The target was glutaredoxin.

Target sequence: MTQNDVMIYSLSTCSHCKSTKRLLNECSVAYDFVDVDLTTGDERKAILDDIKKINPNCTFPTIKINDRVIVGYKEQEIREALGIS

Starting binder: DNDEERELARRLLRQVRSLYREAVRLARRMRRERRRERKRELADALEDLYELVNILFRNIRSQIETEDDREFRRVLISILREIERQYDRFFGR

All structures and binding effects described here came from computation, and none was measured.

The first variant was L49→Y + Q63→W, both in the binder's second helix. L49 had no steady contact with the target, while Q63 hydrogen-bonded to target S15 and lay against H16. According to the structural model, the pair left binding about the same, and the starting design remained the running best. Y49 made no lasting contact either. W63 packed on target L11 and C14 and hydrogen-bonded to the F60 backbone, while binder Q15 lost its hydrogen bond to target T13. The gains and losses may simply have cancelled.

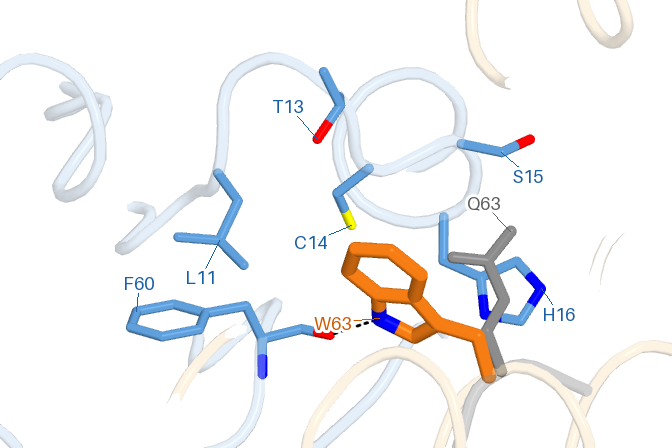
Q63→W near target L11, C14, S15, H16 and F60, with the old side chain gray, the new one orange and target residues blue. Only one of the repeated predictions is pictured each time, with dashes for its possible hydrogen bonds; only those that persist from model to model count as bonds in the text.

Next came E4→K + L12→T in the first helix, where E4 formed salt bridges with target K18 and R22, and L12 rested on target T13. The binder bearing both was predicted to underperform the running best. T12 hydrogen-bonded to T13, but K4 found no steady partner, and binder E51 lost its salt bridge to target R44. Turning a positive charge toward a basic patch was a likely cost, though the two substitutions were not separated.

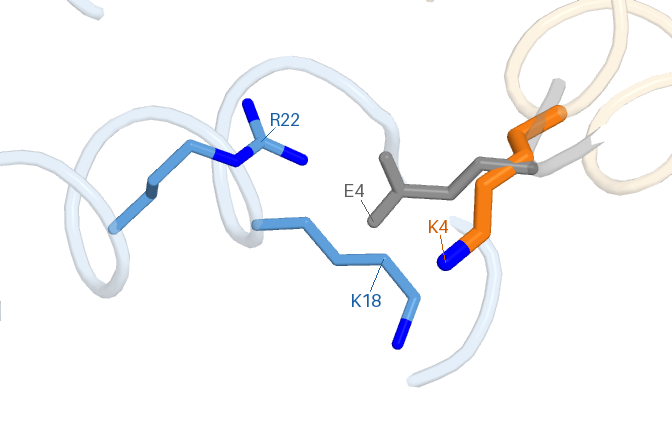
E4→K with target K18 and R22.

L56→Q changed a second-helix leucine that only grazed target L11 and T13. The computed effect on binding was unfavorable. Q56 gained a hydrogen bond to T13, but binder Q15 lost its own to that residue, and binder D48 lost its hydrogen bonds involving the backbone at target G41 and R44. A polar group here may have disturbed an arrangement that leucine quietly supported.

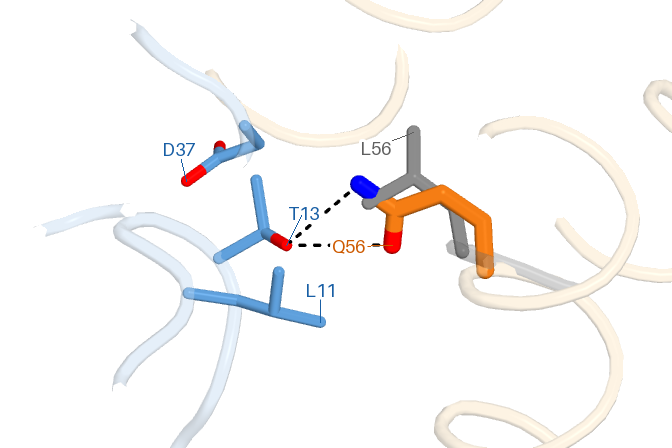
L56→Q with target L11, T13 and D37.

L56→R put a long, charged side chain at the same position beside target L11 and T13. The predicted call was a large reduction in binding, and the model could not place the binder with confidence. Taken with the glutamine result, this suggested that the space suited a modest nonpolar residue, however little it touched.

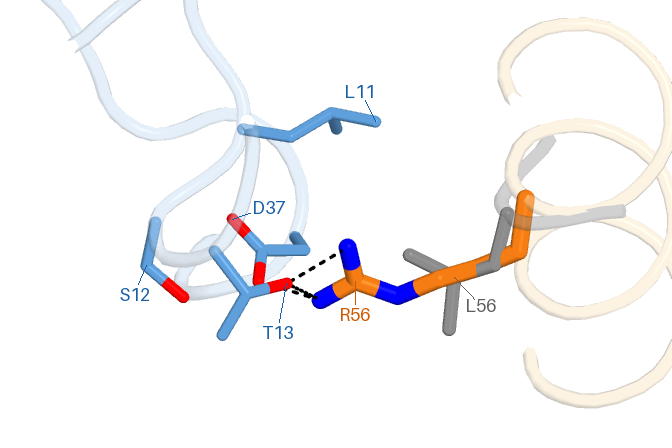
L56→R with target L11, S12, T13 and D37.

L52→E + I55→D altered the middle of the second helix. L52 packed against target D37 and R44, and I55 against target L11, L48 and F60. In the model, the pair sharply decreased binding and left no reliable complex. Either could have been responsible: E52 would bring a negative charge up to D37, and D55 would bury one against a hydrophobic patch.

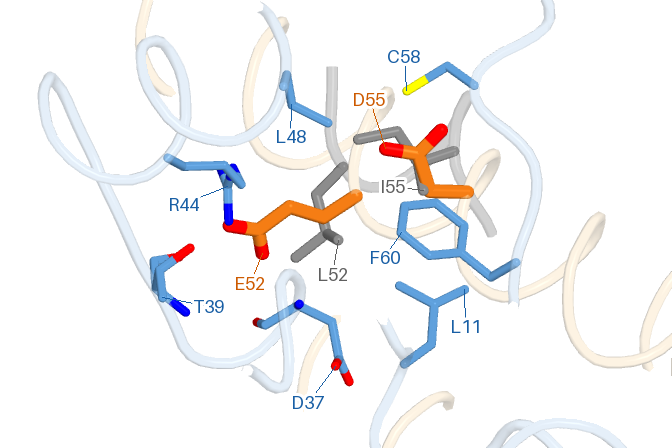
L52→E + I55→D laid onto the earlier design's pose, with target L11, D37, R44, L48 and F60 among the residues drawn.

E51→Y replaced a second-helix glutamate that paired with target R44 and lay against target L48. This binder was predicted to fall far short of the running best, and its position on the target became uncertain. Tyrosine could not supply the negative charge that this basic stretch of the target seemed to favor, and its ring may also have fitted poorly.

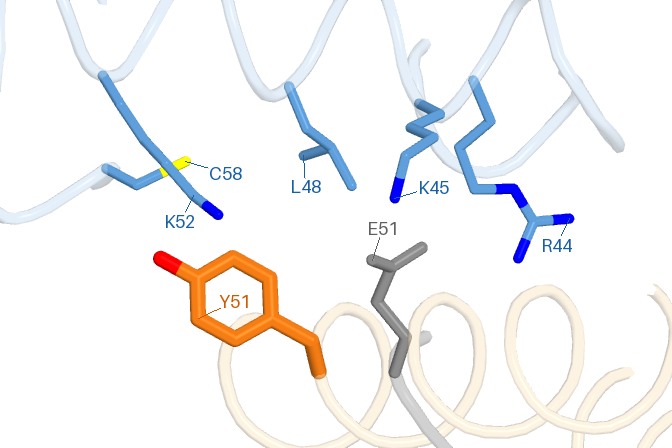
E51→Y with target R44, K45, L48, K52 and C58.

Y87→R lay in the third helix, where the tyrosine had no lasting contact with the target. The prediction was favorable, and this variant became the running best. R87 made no steady contact either. Elsewhere, binder R11 no longer sat close to the like charge of target K18, and binder L12 came off target T13. Relief of that repulsion might have helped, but the contacts did not explain how so remote a substitution acted.

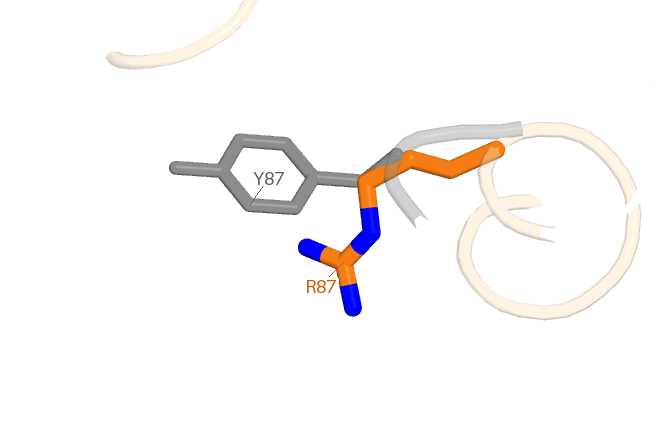
Y87→R, with no target residue near enough to be drawn.

On this new background, N59→Q lengthened a second-helix side chain that packed on target L11 and F60 and hydrogen-bonded to the F60 backbone. The predicted result was much weaker binding. Q59 kept those contacts, but binder I55 came off target F60, binder E51 lost its salt bridge to target R44, and binder E67 lost a hydrogen bond to target H16. Binder R11 gained a hydrogen bond to the target S12 backbone but again approached K18. The extra methylene probably held the local bond at the expense of the surrounding fit.

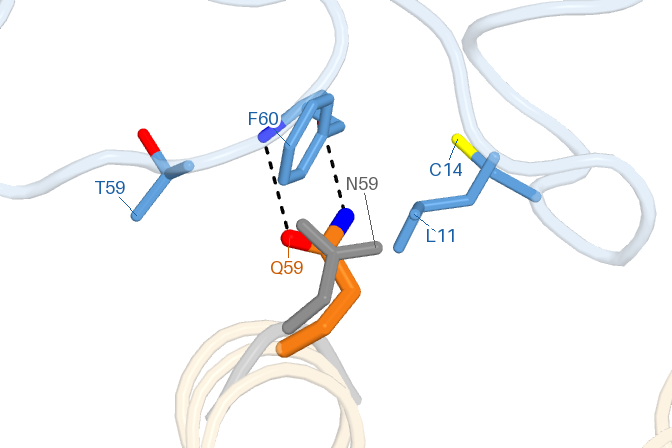
N59→Q with target L11, C14, T59 and F60.

T66→E came at the end of the second helix, where threonine just brushed target H16. According to the model, binding was essentially unaffected, and the substitution was not kept. E66 only skimmed target H16 and G72, so it was probably too peripheral for its charge to matter.

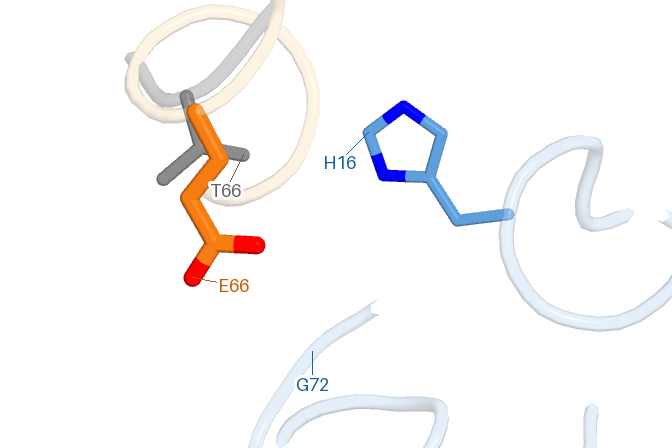
T66→E with target H16 and G72.

N59→Q + R93→Q combined the change at the asparagine facing target L11 and F60 with one at the binder's C-terminus, which had no steady target contact. The binder bearing them was predicted to perform far below the running best. Q93 stayed free and Q59 kept the local contacts, but the E51 salt bridge and E67 hydrogen bond were again lost, and binder F72 left target S15. N59→Q alone had done similar damage, making it the likely cause.

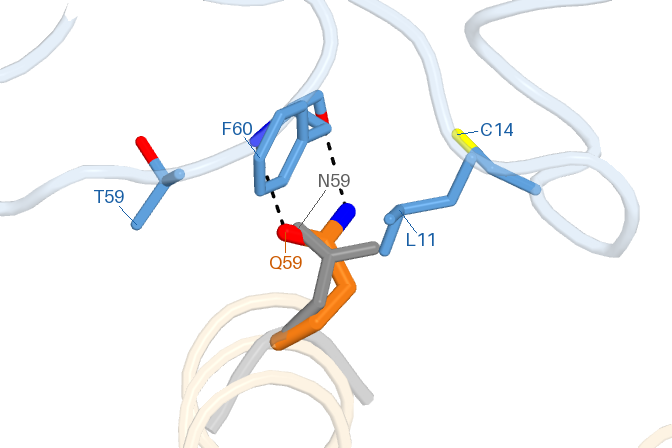
N59→Q, from the variant with R93→Q, beside target L11, C14, T59 and F60.

L52→E + S62→T changed two second-helix residues, with L52 resting on target D37 and S62 on target T59. The computed effect was strongly unfavorable, and no dependable binding mode emerged. Both variants containing E52 had now behaved this way, consistent with repulsion from D37. Neither isolated it, however, and the added methyl of T62 could have contributed.

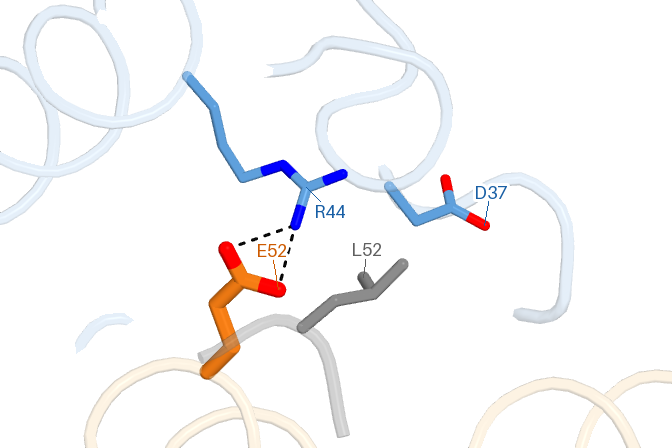
L52→E with target D37 and R44.

In R6→Y + Q63→E, the first-helix R6 had no steady target contact, while Q63 hydrogen-bonded to target S15. The predicted call was enhanced binding, and both substitutions joined R87 in the running best. Y6 stayed out of the interface. E63 packed on target C14 and H16 and hydrogen-bonded to the backbone of S15 and H16. Those residues begin a helix, where free backbone NH groups welcome a carboxylate, an interaction that neither glutamine nor tryptophan could match. That made E63 the more plausible contributor, although Y6 could not be excluded.

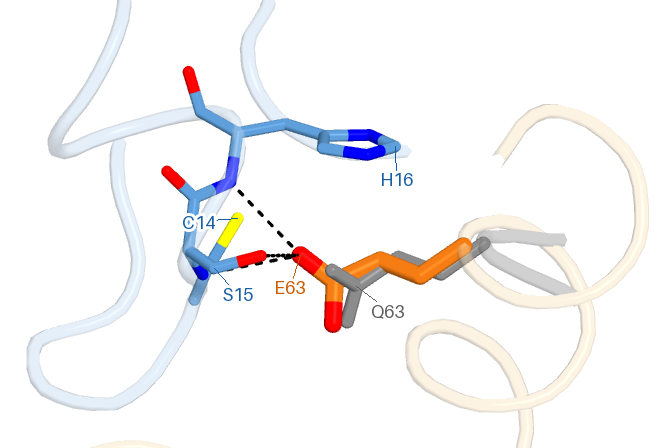
Q63→E with target C14, S15 and H16.

N59→Q was then made in the E63 background, where the asparagine still contacted target L11 and F60. The model indicated a large decrease in binding. Q59 once more kept its own contacts, while binder E63 lost its packing on target C14 and its bond to the S15 backbone, and binder Q15 lost its bond to target T13. Again the longer side chain seemed to unsettle its neighbors.

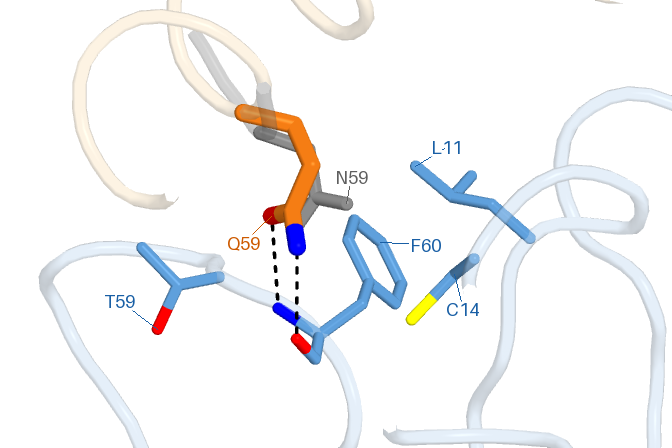
N59→Q in the E63 background, with target L11, C14, T59 and F60.

V53→A + N59→Q paired that substitution with a smaller side chain at a second-helix position lacking steady target contact. This binder was predicted to underperform the running best, though less severely than with N59→Q alone. A53 made no lasting contact, and Q59 held on to target L11 and F60. Binder L8, Q15 and E63 lost contacts with target K18, T13 and C14, respectively. Alanine may have eased the fit within the binder, but the contacts did not show why the penalty was smaller.

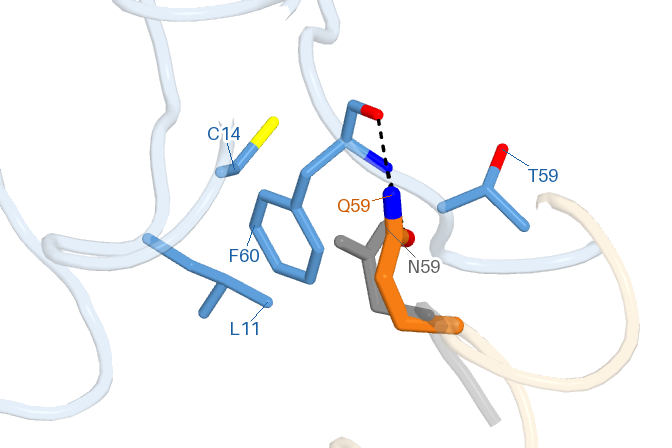
N59→Q, from the variant with V53→A, beside target L11, C14, T59 and F60.

R11→V shortened a first-helix residue that packed on target T13. The predicted effect was unfavorable. V11 still touched T13, but binder Q15 lost its hydrogen bond there. Valine is β-branched and a poorer helix former than arginine, so it may have shifted this part of the helix.

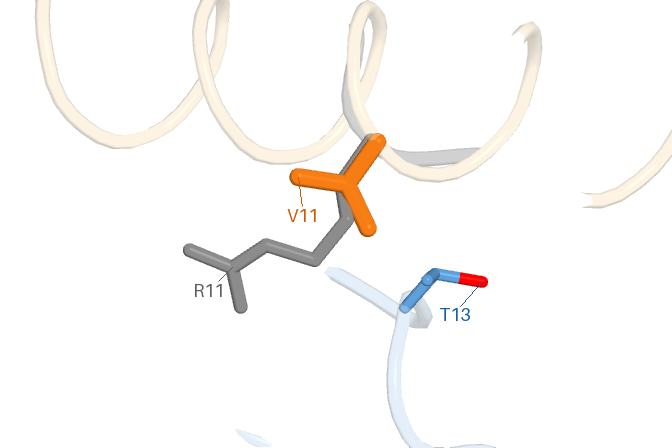
R11→V with target T13.

E5→I + L46→T changed a first-helix glutamate that lightly touched target S15 and a second-helix leucine with no steady target contact. The computed result was reduced binding, and the pair was not kept. Neither new residue engaged the target. Binder L52 gained packing on target R44, while binder D48 lost its hydrogen bond to the target G41 backbone. An indirect effect on the binder's helices was possible, but the contacts did not identify which substitution mattered.

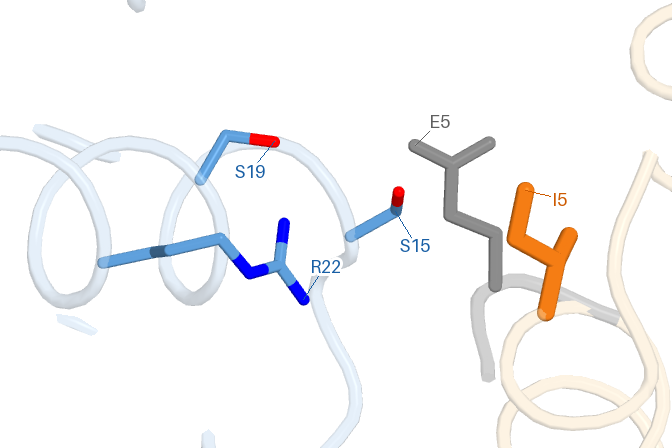
E5→I with target S15, S19 and R22.

The best design overall carried R6→Y + Q63→E + Y87→R. It was predicted to bind far better than the starting design, with a confidently modelled interface.

Final binder: DNDEEYELARRLLRQVRSLYREAVRLARRMRRERRRERKRELADALEDLYELVNILFRNIRSEIETEDDREFRRVLISILREIERQRDRFFGR

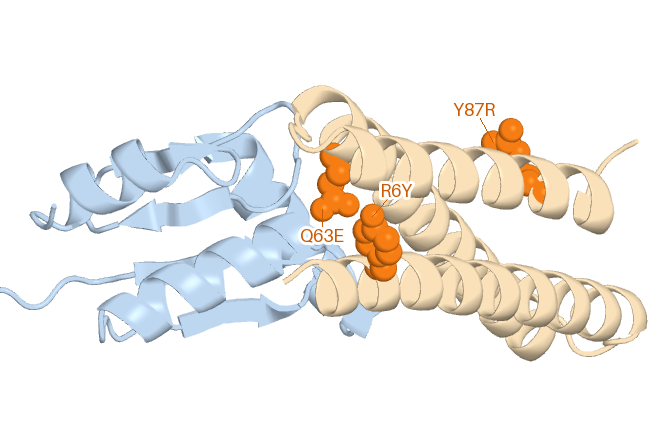
The final complex, with the target pale blue, the binder pale orange and the side chains that differ from the start as orange spheres.

Taken together, the predictions favored a binder whose second helix carried most of the interface. At its center they favored nonpolar side chains: I55 on target L11, L48 and F60, with L52 and L56 alongside. Position 59 suited the short amide of asparagine, bonded to the target F60 backbone. Acidic residues flanked this center, with binder D48 and E51 facing the basic patch at target R44 and K45, and binder E63 meeting the backbone of target S15 and H16. On the first helix, the favored design kept an acidic E4 near target K18, and L8, R11, L12 and the hydrogen-bonding Q15 around target T13.

The predictions disfavored glutamine at binder position 59, polar or charged residues at 56, tyrosine at 51 and valine at 11. Acids at 52 and 55 and lysine at 4 also looked worth avoiding, though they were seen only in combinations. A new hydrogen bond did not in itself improve predicted binding, and the favored designs were those that kept the wider set of contacts largely intact.